Nanobody design against a putative SPP1-family phage head-tail adaptor from Sphingopyxis

Target sequence: MKPFVLDQKITLQRYTATQDEYGEEVRTWTDLGDERAKKFQGRGDERRQAAREQGTKTATFMMHSNARTRGLLVRDRIVHDGANWDITDVSDGSPQRGFLEATATRVVE

Starting nanobody, numbered sequentially along the chain: DVQLVESGGGLVQPGGSLRLSCAASESIVRRYLMAWYRQGPGEQRELVAVINLAGETEYADSVKGRFTISRDNAKNMVYLLMSNLRPEDTAVYYCNRLRGRPWGQGTQVTVSS

Co-folded model of the target and the binder:
Amino acid sequence: MKPFVLDQKITLQRYTATQDEYGEEVRTWTDLGDERAKKFQGRGDERRQAAREQGTKTATFMMHSNARTRGLLVRDRIVHDGANWDITDVSDGSPQRGFLEATATRVVE
Amino acid sequence: DVQLVESGGGLVQPGGSLRLSCAASESIVRRYLMAWYRQGPGEQRELVAVINLAGETEYADSVKGRFTISRDNAKNMVYLLMSNLRPEDTAVYYCNRLRGRPWGQGTQVTVSS
């Protein structure tokens, strides 16, 4: 694997849910912060799964492991290049190197 | 393949408490989001609790305030402390990394008056 260049800028977001005056749920997305990331197109298994799932794309975002990124939850999302990527998994795939990976999917419009 | 062994289930009265344990055969607990799921008779497996890499937790609304997920990275263990148990909590409980396979055999929790 080539040395990592985190050449992408991403924004991490989390929603909070509140109720309006009619009792309807309102989701408000708040920025958790920006990160530098390396974006990988899905691996073979991920691509095959995405092809079976109508209207989705999958990518893996590698980023530094820090307090913000280790606090990611599956209800969080990644904003990258104007698109919203829903986080489906997070792993500490390179603990000796201080990186983690978030797998995320995007609905194709 | 990672093997997961859930334990600590049993028969308990409503309002009672149980502590479930999950042992993983490999060192995965510190590396992944870890979760407890449950499956009642004839139901699909549902997510109950998640603990992230920073130790922050999230719960299904039905168990919020009654269940606590935790982990011990050094022992490669995940726990679910269940209190104020209700009959609707009756299910087989499973642990795994989020989206992980294969599943363990689970541990049965039965809440019966």

All structures and binding effects described here were computed from models rather than measured.

1. Given Ala54Pro + Arg99Ile, the candidate was expected to fall far short of the starting design in binding. Binder Ala54, in CDR2, had rested against target Arg70 with a hydrogen bond between their backbones, while Arg99, in CDR3, lay on target Thr88. Proline lacks an amide hydrogen and may have broken that bond, but no reliable complex emerged to show it. The start remained the working design.

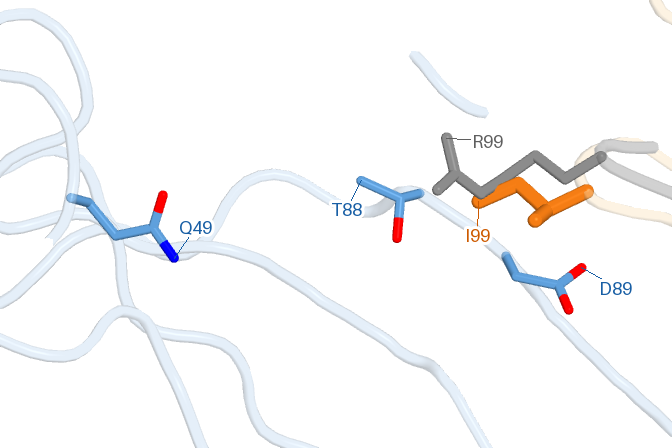
Arg99Ile near target Gln49, Thr88 and Asp89, with the old side chain gray, the new one orange and target residues blue. Only one of the repeated predictions is pictured each time, with dashes for its possible hydrogen bonds; the description keeps to bonds found in a majority of the models.

2. In the model, Arg31Lys + Leu98Lys rendered the binder far less sticky toward the target. Binder Arg31, in CDR1, had hydrogen-bonded to the backbone of target Asp92, and Leu98, in CDR3, had touched target Val74. A charge beside that valine may have been costly, but the candidate could not be placed with confidence, and both mutations were dropped.

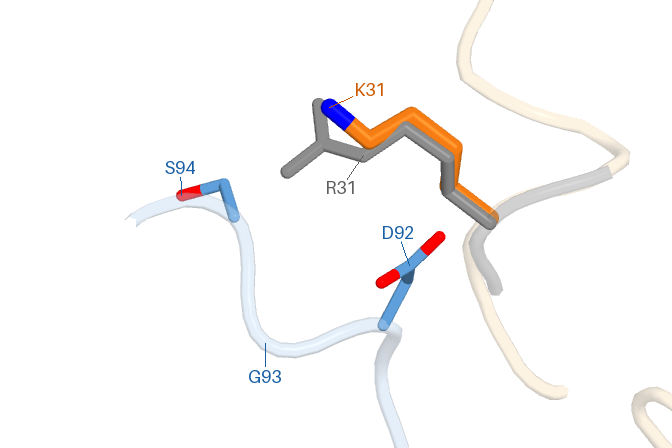
Arg31Lys beside target Asp92, Gly93 and Ser94.

3. Put simply, Arg31His + Gly100Trp was predicted to make the binder stick more tightly. His31 kept the backbone pairing with target Asp92, made a further hydrogen bond to that residue and settled against target Gly93. Binder Leu53 also reached target Val90. Trp100, in CDR3, had no steady contact, like the glycine before it. The contacts pointed to the histidine, though neither mutation was tested alone. Both entered the working design.

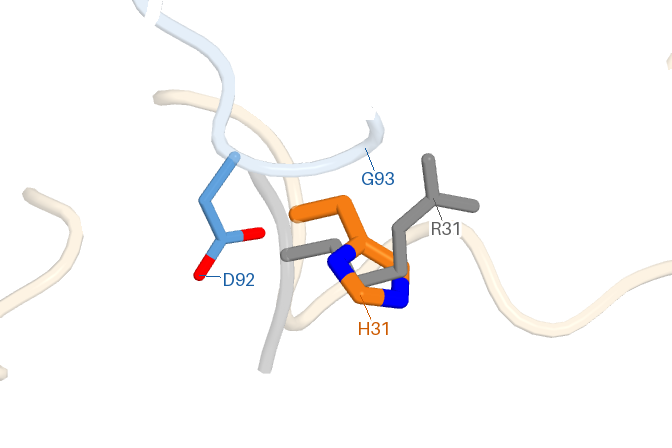
Arg31His with target Asp92 and Gly93.

4. For Leu33Pro + Arg101Tyr, the call was far worse predicted binding. Binder Leu33, in CDR1, had sat against target Val90, whereas Arg101, in CDR3, had no consistent partner. Proline could have distorted the backbone at this hydrophobic contact, but without a trustworthy pose that stayed a guess. Neither mutation was kept.

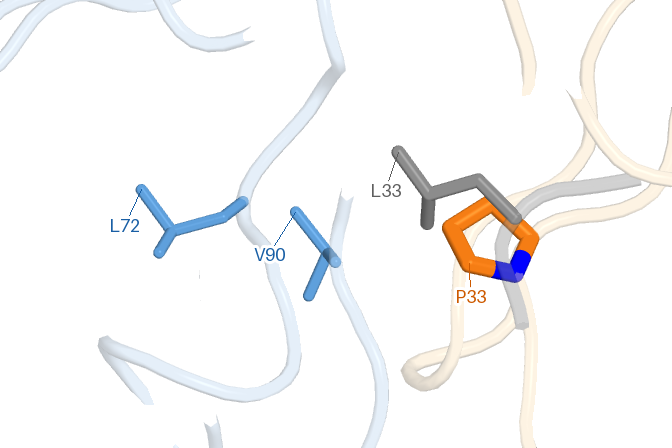
Leu33Pro near target Leu72 and Val90.

5. With Leu33Met + Leu53Gly, binding was expected to fall well below that of the working design. Binder Leu33 had touched target Val90, and Leu53, in CDR2, had covered target Arg70, Val90 and Ser91. Glycine presumably removed that cover and loosened the loop, though the methionine may have contributed too. The candidate found no convincing binding position and was set aside.

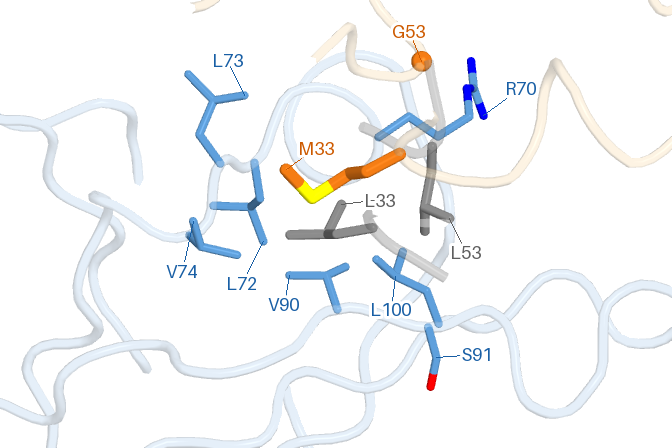
Leu33Met + Leu53Gly among target Arg70, Leu73, Val90 and Ser91.

6. As modelled, Val50Ala made the binder stickier. The valine, in CDR2, had pressed on target Val74, which alanine only grazed. Binder framework residue Leu47 now met Val74, and binder Leu53 gained target Asp92 and Leu100, although binder Asn52 lost target Leu73. The smaller side chain probably let its neighbours seat better. Ala50 was carried forward.

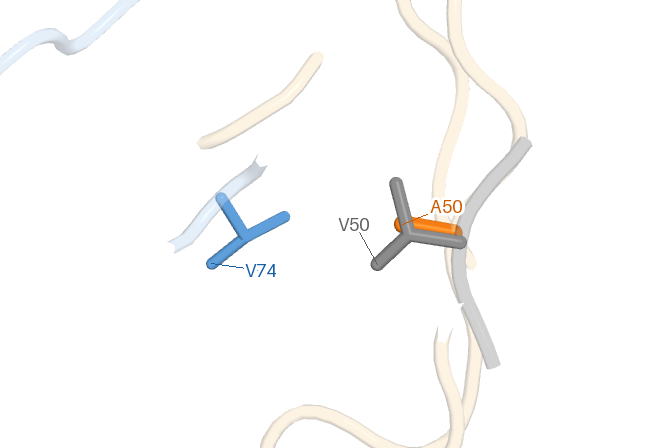
Val50Ala next to target Val74.

7. Tyr32Ser + Leu98Thr was predicted to make the binder hold far less tightly. Tyr32, in CDR1, had lain on target Ser91, but serine scarcely reached it or Val90. Binder Thr98 kept target Thr88 and picked up Asp89 while losing Val74 and Ile87. Binder His31 and Leu53 also gave up contacts around target Asp92. Losing the ring may have unsettled CDR1, but the two effects could not be separated, and the pair was discarded.

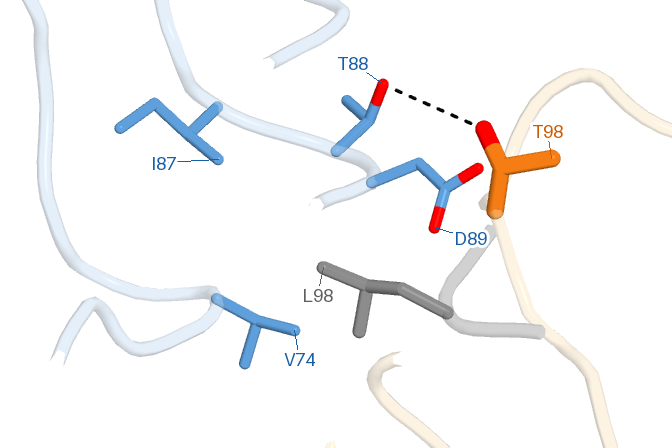
Leu98Thr with target Val74, Ile87, Thr88 and Asp89.

8. The call on Leu98His was no real difference in predicted binding. Histidine preserved the leucine's contacts with target Val74, Ile87 and Thr88 and added a hydrogen bond to the Ile87 backbone, while binder Leu33 and Asn52 gained target Leu73. The new bond may only have repaid the cost of taking a polar ring out of water. The working design kept its leucine.

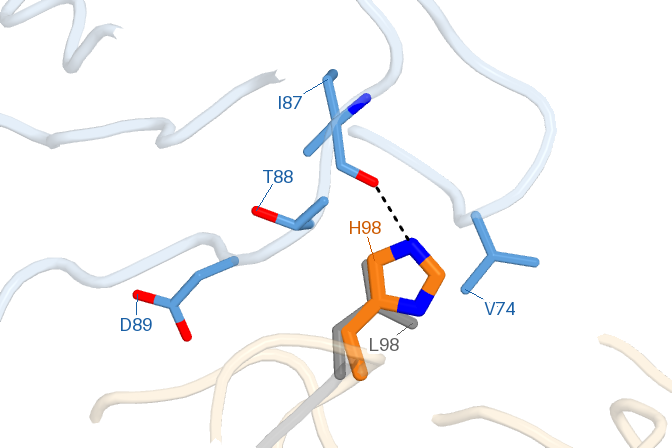
Leu98His beside target Val74, Ile87, Thr88 and Asp89.

9. Given Leu53Val + Pro102Ile, the candidate was expected to surpass the working design in binding. Val53 still touched target Arg70 and Asp92, but lost the leucine's contacts with target Val90, Ser91 and Leu100 and its backbone hydrogen bond to Arg70. Binder position 102, in CDR3, had no steady contact before or after. The contacts therefore did not explain the gain. Both mutations were adopted.

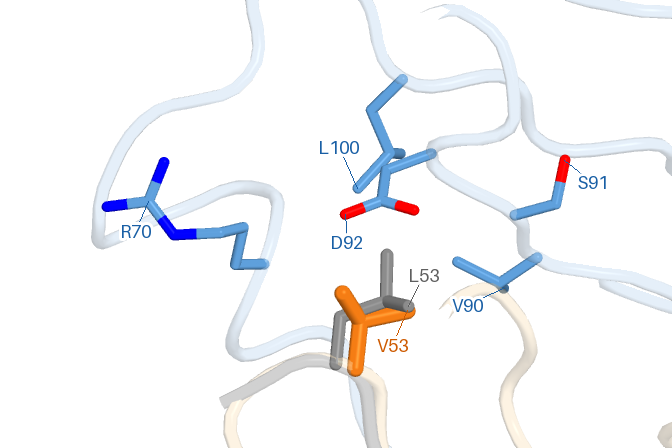
Leu53Val with target Arg70, Val90, Ser91, Asp92 and Leu100.

10. In the prediction, Arg99Ser + Arg101Gln left the binder less sticky. Ser99 stayed on target Thr88, and binder Leu33 gained target Val74. By this stage binder Arg101 had formed a salt bridge with target Asp45, albeit near the like charge of target Arg48, and glutamine engaged neither. Losing the bridge with nothing in its place was a plausible cause, though not an isolated one. The working design was unchanged.

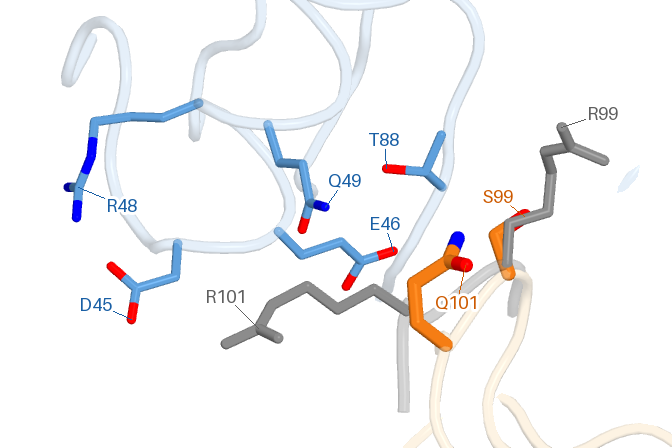
Arg99Ser + Arg101Gln near target Asp45, Arg48, Gln49 and Thr88.

11. Put simply, Leu33Phe was predicted to leave the binder sticking about as before. Phenylalanine retained the packing on target Leu73 and Val90 and the backbone hydrogen bond with Val90, and extended to target Leu72 and Val74. Binder Val53, Arg99 and Trp100 gained contacts along the target strand from Thr88 to Val90, while binder Asn52 stopped packing against target Gly71. There seemed to be room for a ring but no net reward, and Leu33 stayed.

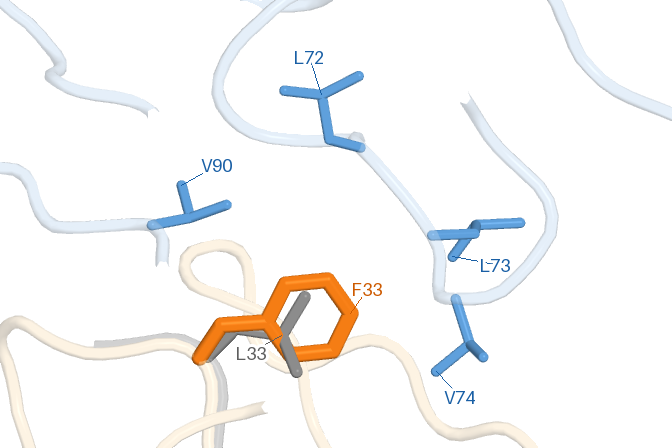
Leu33Phe against target Leu72, Leu73, Val74 and Val90.

12. For Tyr32Glu, the computed verdict was far weaker binding. Tyrosine had lain across target Asp89 and Ser91. Glutamate hydrogen-bonded to Ser91 but brought its negative charge close to Asp89, and binder Leu98 slipped off target Ile87. Repulsion and lost ring packing probably outweighed the new bond, and the mutation was rejected.

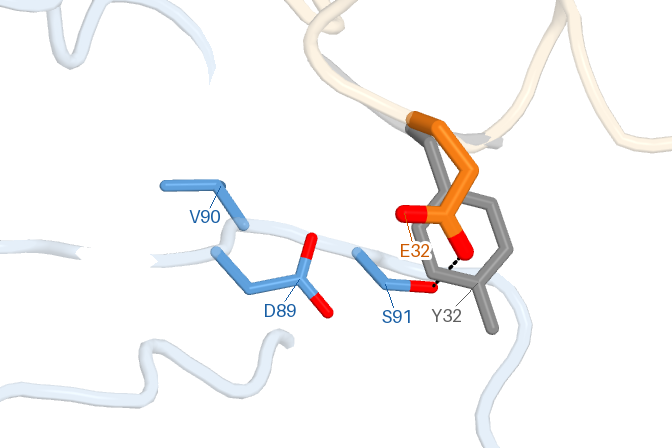
Tyr32Glu facing target Asp89, Val90 and Ser91.

13. Carrying Leu33His + Asn52Met, the candidate was expected to bind far more weakly than the working design. Asn52, in CDR2, had hydrogen-bonded to the backbone of target Gly71 and Leu72, which a methionine side chain cannot do. The nanobody took a different pose, with Met52 just brushing target Arg48. His33 left target Leu73 and Val90 for Val74, Asp89 and the Thr88 backbone. Either mutation might have driven the shift, and neither was retained.

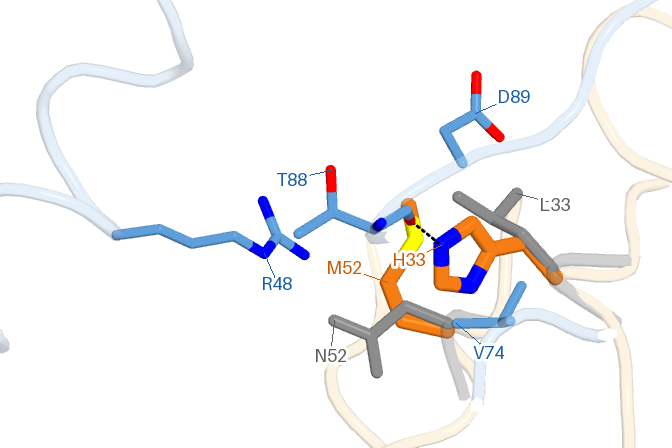
Leu33His + Asn52Met, with the old binder laid onto the new pose, near target Arg48, Val74, Thr88 and Asp89.

14. In the model, Tyr32Phe + Glu58Tyr rendered the binder much less sticky. Phe32 covered target Asp89 and Ser91 as tyrosine had. Tyr58, in CDR2, leaned on target Val74 and Arg75, but the glutamate's salt bridge with Arg75, its hydrogen bonds to the Val74 and Arg75 backbone and its contact with target Leu73 were gone. That loss seemed a likelier cause than the missing hydroxyl at position 32. Both mutations were dropped.

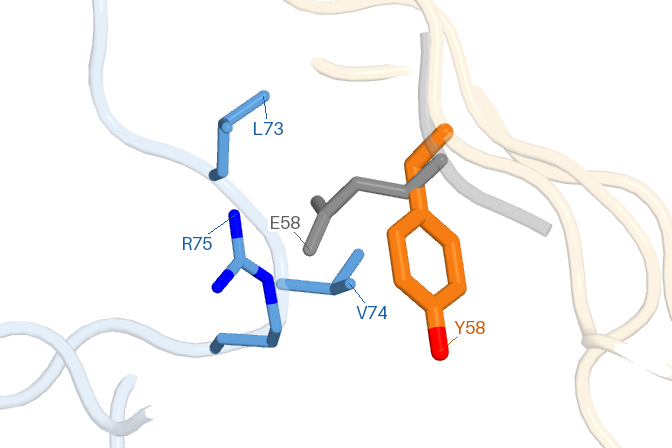
Glu58Tyr beside target Leu73, Val74 and Arg75.

15. Arg30Ser + Asn52Gly was predicted to loosen the binder's hold greatly. Arg30, in CDR1, had only skimmed target Asp92, whereas binder Asn52 had gripped the target backbone at Gly71 and Leu72. The asparagine was thus the more probable loss, although no dependable complex was obtained. The working design stood.

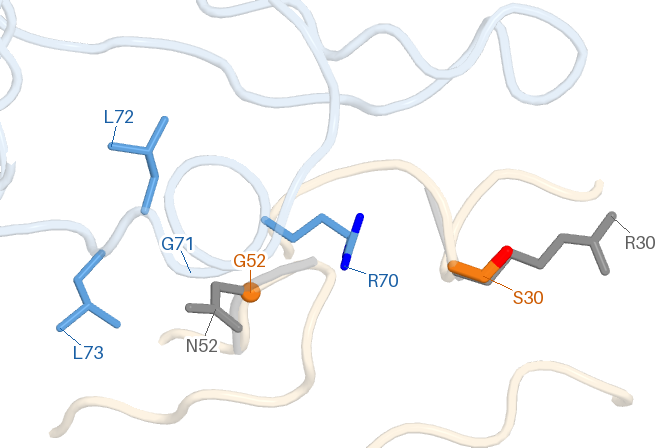
Arg30Ser + Asn52Gly, laid onto the earlier design's pose, near target Arg70, Gly71, Leu72 and Leu73.

16. For Leu98Asn + Arg101Phe, the call was better predicted binding. Asn98 kept target Thr88 but released Val74 and Ile87. Phe101 traded the salt bridge with target Asp45 for packing on the target's helical Arg48, Gln49 and Arg52. Binder Asp1 gained a salt bridge with target Arg48, binder Leu33 reached target Val74, and binder Arg99 paired backbones with target Thr88. A neutral ring may have suited these long side chains better than another positive charge, though the credit belonged to the pair. Both were kept.

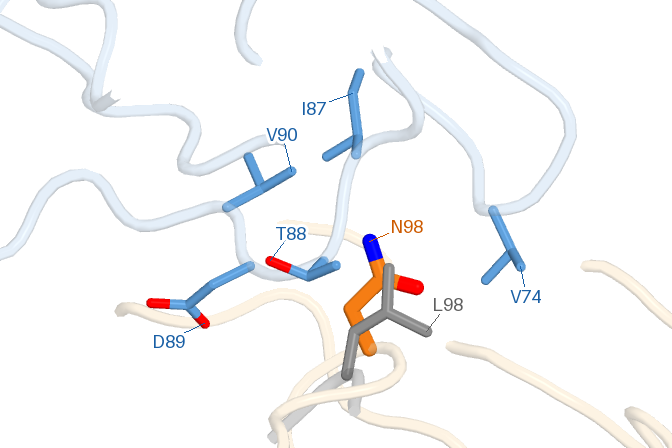
Leu98Asn with target Val74, Ile87, Thr88, Asp89 and Val90.

Candidate 16 was the best overall and was predicted to bind far better than the start. It carried Arg31His + Val50Ala + Leu53Val + Leu98Asn + Gly100Trp + Arg101Phe + Pro102Ile.

Final sequence: DVQLVESGGGLVQPGGSLRLSCAASESIVRHYLMAWYRQGPGEQRELVAAINVAGETEYADSVKGRFTISRDNAKNMVYLLMSNLRPEDTAVYYCNRNRWFIWGQGTQVTVSS

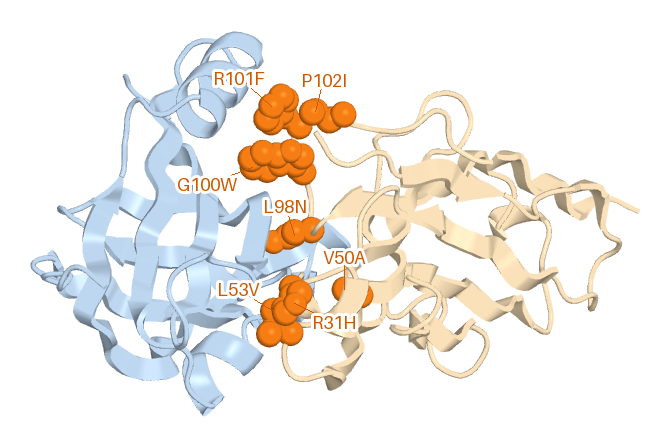
The final complex, with the target pale blue, the binder pale orange and side chains that differ from the start as orange spheres.

The predictions favored a binder that followed the target from Thr88 to Asp92, making backbone hydrogen bonds through its own positions 31, 33, 99 and 100. Along that stretch they favored histidine at 31, tyrosine at 32 and a hydrophobic side chain at 33, where leucine and phenylalanine served about equally. In the final model, binder Arg97 formed a salt bridge with target Asp89, and Trp100, initially without a partner, lay against target Asp45, Asp89 and Thr103.

Against target Arg70 to Arg75, the favored CDR2 had Asn52 bonding to the backbone, Glu58 pairing with Arg75, a small alanine at 50, valine at 53 and alanine at 54. In CDR3, position 98 accepted leucine, histidine or, alongside Phe101 on the target helix, asparagine.

The clearest thing to avoid was a negative charge at binder position 32, beside target Asp89. Evidence from paired mutations also argued against replacing Asn52 or Glu58, against proline at 33 or 54, and against glycine at 53 or lysine at 98. Extra contacts alone did not ensure better predicted binding, while trimming the side chain at position 50 improved it.